User: The target is a bacterial protein of the DUF3842 family. Where does this 77-residue minibinder sit on it?

Target sequence: MNTHTLKTICVIDGQGGGIGSTIIRKLKDRFGEDVEIVALGTNAIATAQMLKARANRGASGINAIVQTVRNADFIIGTIGIIMPHAMMGELTLEMAEAIALSPARKILLPLTQEKLDIVGLASTPLPQLVDELIERHGREFVSFK

Starting binder: SRKVFKMSDEQAQKIVNDAVEIYKAKGYEEKDARDAISFIIDILKEGTDMDAKEVLQWLGNNADDLVRDFKKYVASQ

Here is the predicted structure of the unmutated complex.
């Protein structure tokens, strides 16, 4: 195929892994083997759900997140993944810091259970947000340059 | 269209048994290991891109997190 590696997409989620799973399923339905998806759960149950959604690999917890995001090309999740103590406290300060400091492009869905209102955003259901993510960024996911 | 790998009950039980032995070697009590591993395998057997060897490897590499998180899950029920 080529002499470069595929882009690595880290999908980060917590709690039951539902949002992360939806993201992964839609990415895999669209791009198949052209993307490598690493599921990173704040807990192992979220990771297992994301692996069930066809992530290529998965890992859980603070050390896995901190180490893995350093080499990612993209990080996808809700805005809560950069908010310390989000996801019922599962998202630690160290996780949020590592995600923010990563050189990866952060593509964040404006869905949160936190008391957060982002001025200028319309309410959009999760499936449509993921479709929009794919429309806007999909070519970047499969680009080797 | 893509084909999602689905484990037979026999494949799932073999993975559980093999993983339990790995966890026992790491110092976990058999019941704790079996309960956590069985729960995760019930999730994954509906489909995953990982084959049986990759699932077993993942379970072994994530033992501490899996046992901890499963105990939290049970306690929250």
């Amino acid at each position: 195929m080529n002499t470069h590696t595929l882009k690595t997409i880290c999908v980060i989620d917590g709690q039951g892994g539902g949002i992360g799973s939806t993201i992964i399923r839609k990415l895999k339905d669209r791009f198949g083997e052209d993307v490598e998806i690493v599921a990173l759960g704040t807990n192992a149950i979220a990771t297992a759900q994301m692996l069930k959604a066809r992530a290529n690999r998965g890992a859980s917890g603070i050390n896995a997140i901190v180490q893995t995001v350093r080499n990612a090309d993209f990080i996808i999740g809700t805005i809560g993944i950069i908010m310390p103590h989000a996801m019922m406290g599962e998202l630690t300060l160290e996780m949020a810091e590592a995600i923010a400091l990563s050189p990866a492009r952060k593509i964040l869905l404006p869905l949160t259970q936190e008391k957060l209102d982002i001025v200028g955003l319309a309410s959009t259901p999760l499936p449509q947000l993921v479709d929009e993510l794919i429309e806007r960024h999909g070519r970047e996911f499969v680009s080797f340059k | 269209s893509r084909k999602v790998f689905k484990m037979s009950d026999e494949q799932a039980q073999k993975i559980v048994n093999d993983a339990v032995e790995i966890y026992k070697a790491k110092g976990y009590e058999e019941k704790d290991a079996r309960d956590a591993i069985s729960f995760i395998i019930d999730i994954l057997k509906e489909g995953t891109d990982m084959d049986a060897k990759e699932v077993l490897q993942w379970l072994g590499n994530n033992a501490d997190d899996l046992v901890r998180d499963f105990k939290k899950y049970v306690a929250s029920q």

Advisor: It lies along a target helix bearing Ala44, Ile45, Ala48, Leu51 and Lys52, and reaches the neighbouring loop at Arg54 and a strand at Gly58. All structures and binding effects here are computed estimates, untested by experiment.

User: With the starting binder as the current lead, what do Arg2→Pro and Phe39→Tyr do together?

Advisor: Predicted binding is about unchanged, so neither is kept. In the binder's second helix, Tyr39 rests against target Ile45 as phenylalanine does. Binder loop residue Arg2 has no stable partner, and proline only grazes target Arg54.

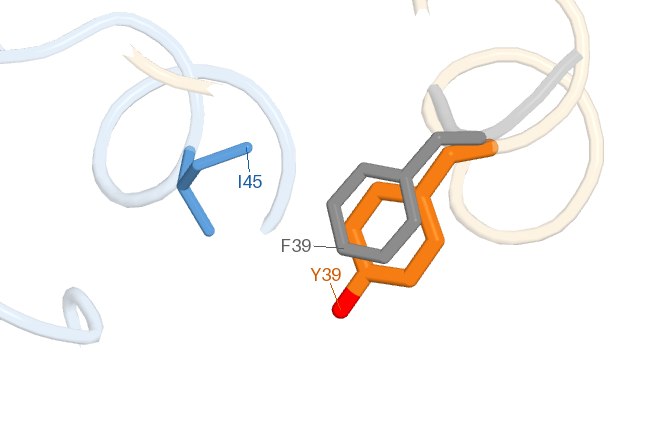
Phe39→Tyr beside target Ile45, with the old side chain gray, the new one orange and the target residue blue. Dashes in these pictures mark polar contacts in a single prediction; the text goes by what most predictions agree on, which may be fewer bonds.

User: What about Arg2→Lys with Phe39→Ile?

Advisor: This candidate is predicted to bind more weakly. It cannot be placed reliably on the target, so its contacts are unknown. Losing the ring that meets target Ile45 may matter, but the two substitutions cannot be judged separately.

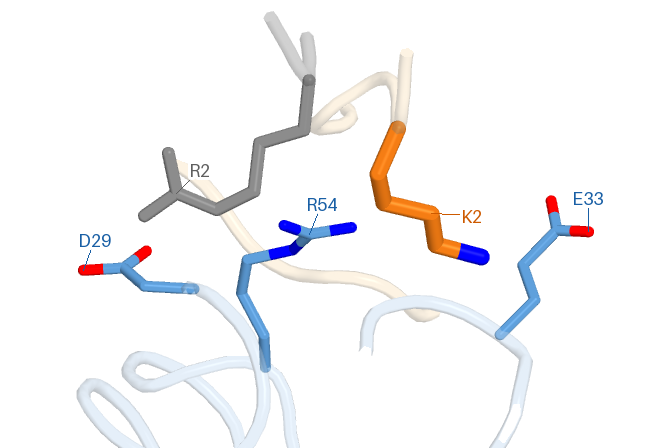
Arg2→Lys, overlaid on the earlier design's pose, with target Asp29, Glu33 and Arg54.

User: And Arg2→Tyr with Met50→Ala?

Advisor: The pair is expected to hurt, and the binder's position becomes uncertain. In the current lead, loop residue Met50 leans on target Leu51. Alanine may be too short to do that, though the tyrosine could also contribute.

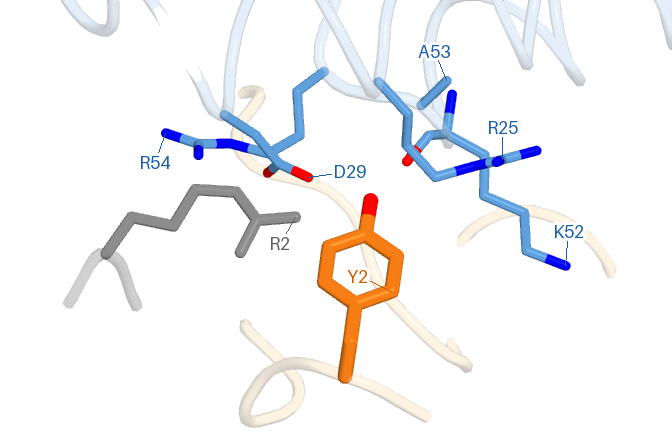
Arg2→Tyr, overlaid on the earlier design's pose, with target Arg25, Asp29, Lys52 and Arg54.

User: How does Asp65→Gln fare in the binder's third helix?

Advisor: Predicted binding stays about level, and the current lead stands. Aspartate only skims target Ala44, Ser60 and Gly61. The longer, neutral glutamine settles against Ser60, apparently to little benefit.

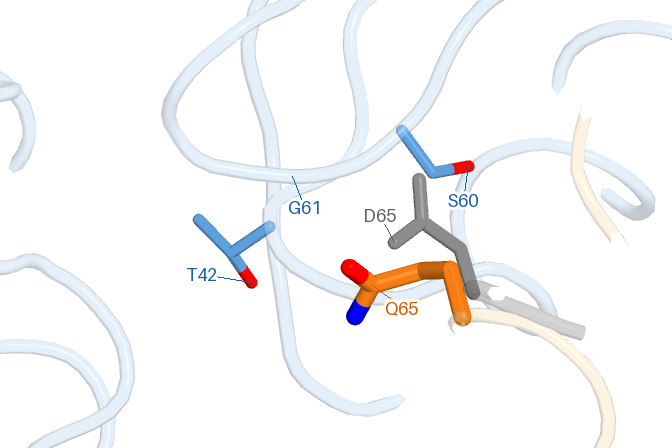
Asp65→Gln with target Thr42, Ser60 and Gly61.

User: One turn along that helix, what does Asp69→Glu do?

Advisor: The modelled interaction gets weaker, with no dependable placement. Binder Asp69 sits against target Asn43 and Ala44 and hydrogen-bonds to the Ala44 backbone. Glutamate keeps the charge, but its extra carbon probably puts the carboxylate out of position.

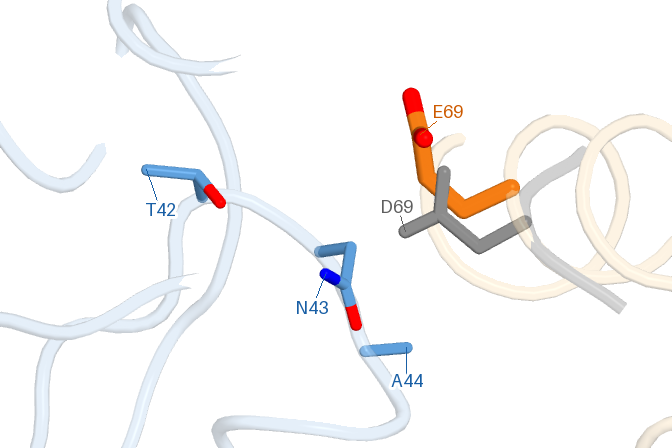
Asp69→Glu with target Thr42, Asn43 and Ala44.

User: And Asp69→Ala?

Advisor: Predicted binding is reduced, and the arrangement of the complex is unclear. Alanine's methyl group cannot accept the hydrogen bond from target Ala44, which plausibly explains the loss.

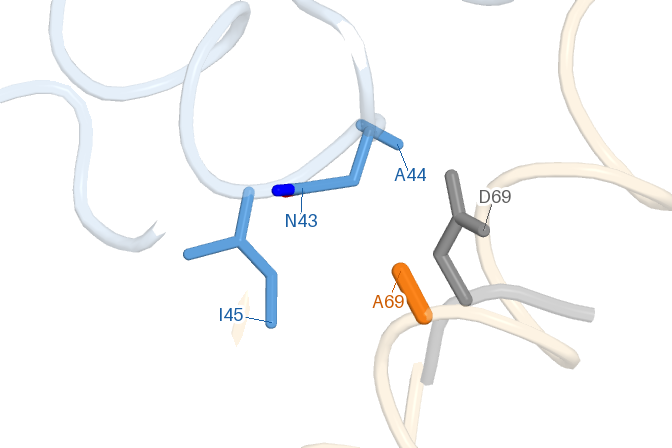
Asp69→Ala with target Asn43, Ala44 and Ile45.

User: What about Asp69→Asn?

Advisor: It too is predicted to bind more weakly, without a trustworthy pose. Asparagine has aspartate's size but lacks its charge. Backbone NH groups at the start of a helix, where target Ala44 lies, suit a carboxylate, so the three substitutions suggest that both length and charge matter. Asp69 stays.

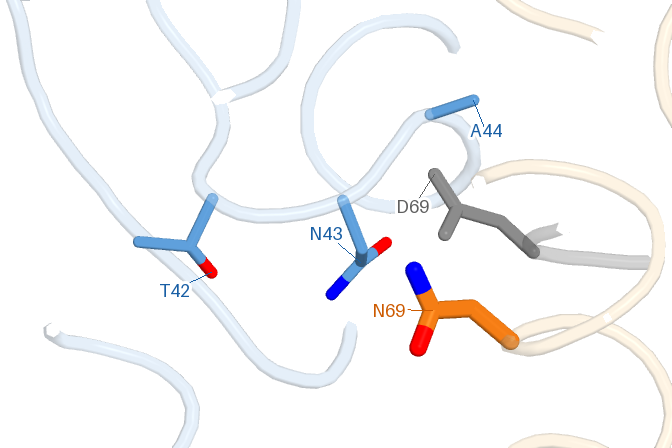
Asp69→Asn with target Thr42, Asn43 and Ala44.

User: What happens with Gly47→Pro, in the loop after the binder's second helix?

Advisor: Predicted binding is weaker. Glycine only brushes target Leu51 and Lys52, and the candidate's placement is too uncertain for contacts to explain the result. Proline's rigid ring may forbid a loop shape that glycine allows.

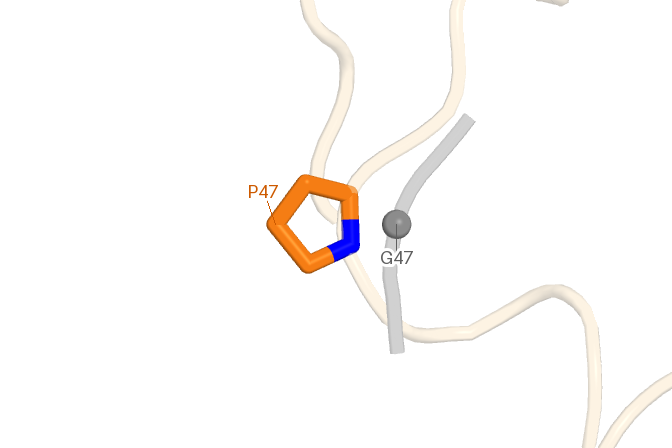
Gly47→Pro, with no target residue near enough to be drawn.

User: How about Thr48→Gln with Trp58→Gln?

Advisor: These are expected to hurt, and no clear binding geometry emerges. Binder loop residue Thr48 hardly meets the target, whereas Trp58, in the third helix, covers target Thr47 and Leu51 and hydrogen-bonds to the backbone of target Gly58. Losing that large ring is the likelier cause, though it is not isolated.

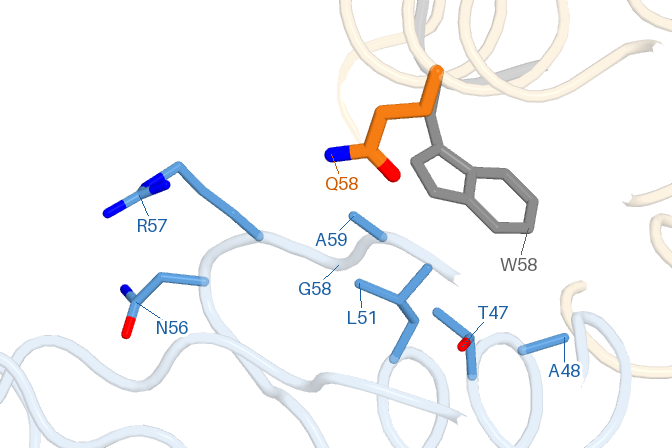
Trp58→Gln, overlaid on the earlier design's pose, with target residues including Thr47, Leu51 and Gly58.

User: What does Asp49→Leu do?

Advisor: Predicted binding is much stronger, and this candidate becomes the current lead. In the binder's loop, aspartate forms a salt bridge with target Arg54. Leucine gives that up, but still lies against Arg54 and also reaches target Asn56. An exposed salt bridge competes with water and often contributes little, so nonpolar contact along the arginine's carbon chain may be worth more here.

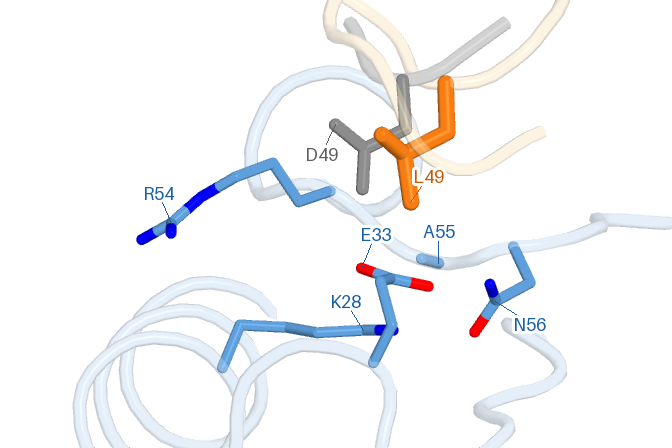
Asp49→Leu with target residues including Arg54, Ala55 and Asn56.

User: On that background, what about Met50→Leu with Asp65→Asn?

Advisor: The candidate is predicted to bind more tightly, so both substitutions join the current lead. Leu50 keeps methionine's contact with target Leu51, using a less flexible side chain. Asn65 hydrogen-bonds to the backbone of target Ser60, which aspartate only grazes. Either or both could account for the gain.

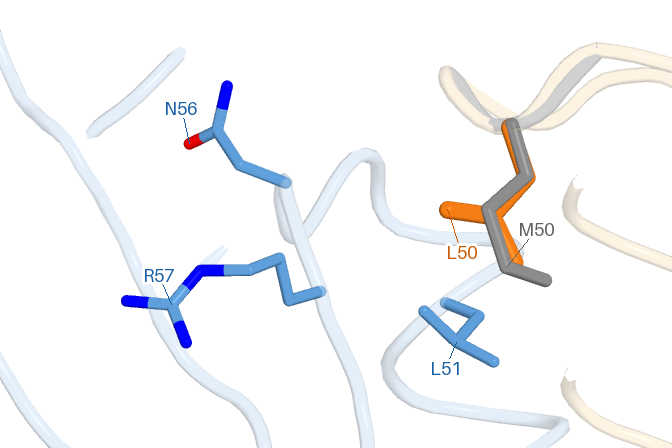
Met50→Leu with target Leu51, Asn56 and Arg57.

User: How does Phe39→His compare?

Advisor: Predicted binding is essentially unchanged, and phenylalanine stays. Histidine's smaller, more polar ring makes only glancing contact with target Ile45, which suggests that close packing from this position is not essential.

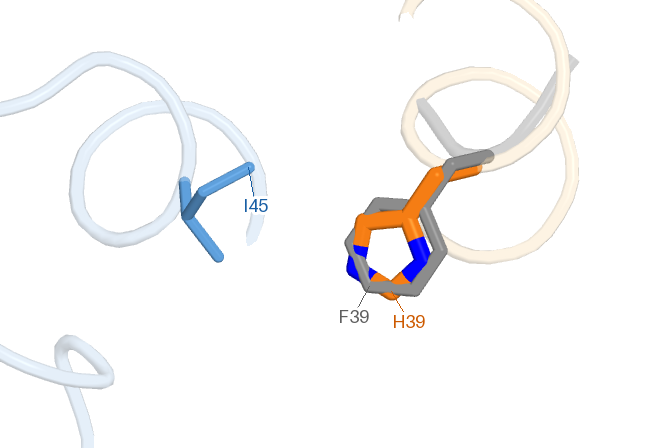
Phe39→His beside target Ile45.

User: And Leu50→Ile with Phe70→Ile?

Advisor: The modelled interaction gets much weaker. Ile50 loses leucine's contact with target Leu51, while Ile70, in the binder's third helix, meets target Ile45 more fully than phenylalanine does. Isoleucine branches next to the backbone and may fit the loop poorly, though removing the Phe70 ring could also disturb the binder's own packing.

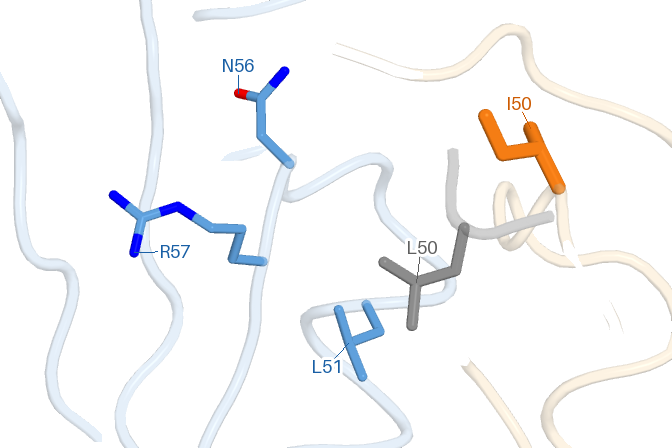
Leu50→Ile with target Leu51, Asn56 and Arg57.

User: What about Leu66→Ile with Phe70→Tyr?

Advisor: Predicted binding is improved, and both are carried into the current lead. In the third helix, Ile66 rests on target Ala44 as leucine does, while Tyr70 loses phenylalanine's faint touch on target Ile45. These local contacts do not explain the gain. Elsewhere, binder Glu46 gains a salt bridge with target Lys52, perhaps through a small shift in how the binder sits, but neither substitution can be credited alone.

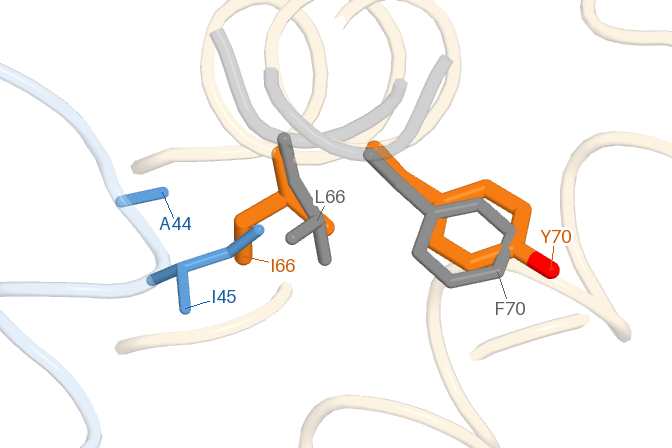
Leu66→Ile and Phe70→Tyr with target Ala44 and Ile45.

User: What does Ser1→Lys do at the binder's N-terminus?

Advisor: It leaves predicted binding about the same and is not kept. Serine lightly touches target Glu33. Lysine, despite a charge opposite to that glutamate's, finds no lasting contact, possibly because the chain end is mobile.

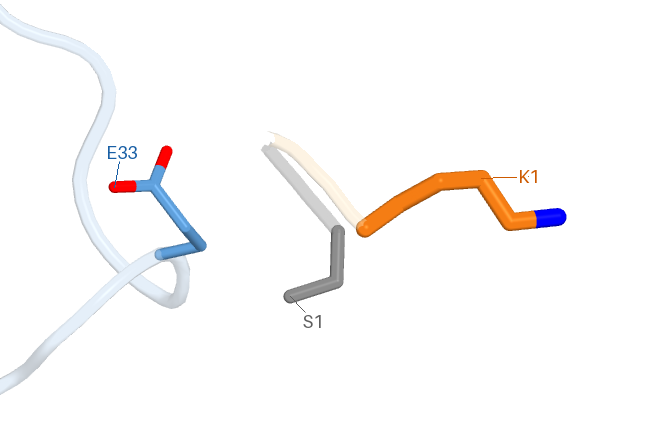
Ser1→Lys with target Glu33.

User: And Val4→Leu with Leu44→Ala?

Advisor: Predicted binding is greatly reduced. Binder loop residue Leu4 meets target Arg54 as valine does. In the second helix, however, shortening Leu44 removes its contacts with target Ala48 and Leu51, and binder Trp58 also loses its hydrogen bond to target Gly58. A gap that loosens the neighbouring interface is a reasonable inference, although Leu4 may play a part.

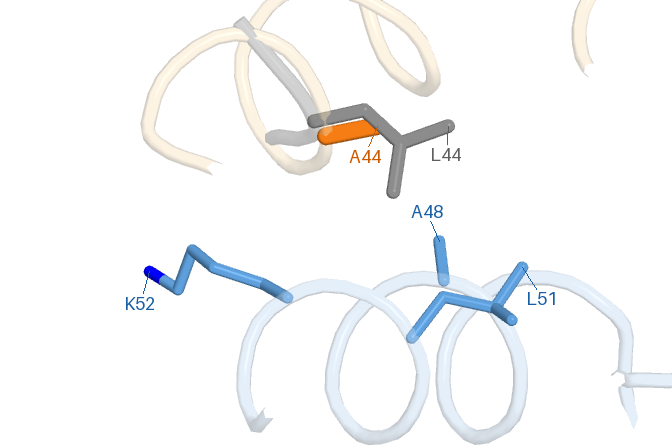
Leu44→Ala with target Ala48, Leu51 and Lys52.

User: Which design comes out best overall?

Advisor: The one carrying Asp49→Leu, Met50→Leu, Asp65→Asn, Leu66→Ile and Phe70→Tyr. It is predicted to bind much more tightly than the start, with a confidently modelled interface.

Final binder: SRKVFKMSDEQAQKIVNDAVEIYKAKGYEEKDARDAISFIIDILKEGTLLDAKEVLQWLGNNADNIVRDYKKYVASQ

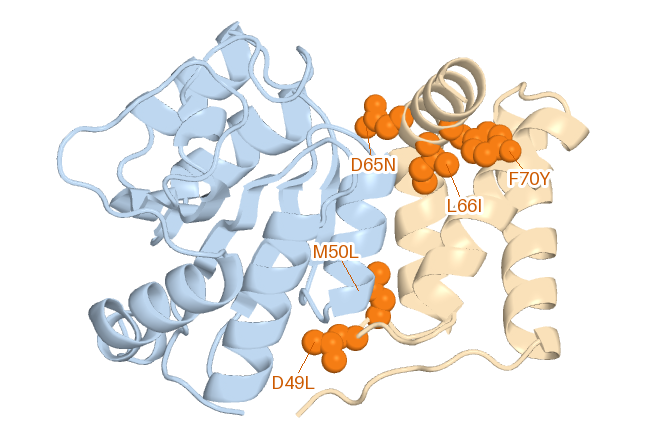
The whole final complex, with the target pale blue, the binder pale orange and the side chains that differ from the start as orange spheres.

User: What does this target want from a binder?

Advisor: The predictions favor nonpolar cover for the target helix. Binder Ile40, Ile43, Leu44 and Trp58 surround target Ala48, Ile66 meets target Ala44, and Phe39 and Tyr73 meet target Ile45, with other rings tolerated at position 39. In the binder's loop, they favor leucine at 49 against target Arg54 and Asn56, the clearest single gain, and an unbranched methionine or a leucine at 50 against target Leu51.

Around that patch, the best model has binder side chains hydrogen-bonding to the target backbone: Asp69 to Ala44, Trp58 to Gly58 and Asn65 to Ser60. Binder Glu46 adds a salt bridge to target Lys52.

The predictions argue against glutamate, alanine or asparagine at binder position 69, and against proline at 47. With less certainty, because these come from paired substitutions, they also discourage alanine at 44 or 50, isoleucine at 39 or 50, and glutamine in place of Trp58.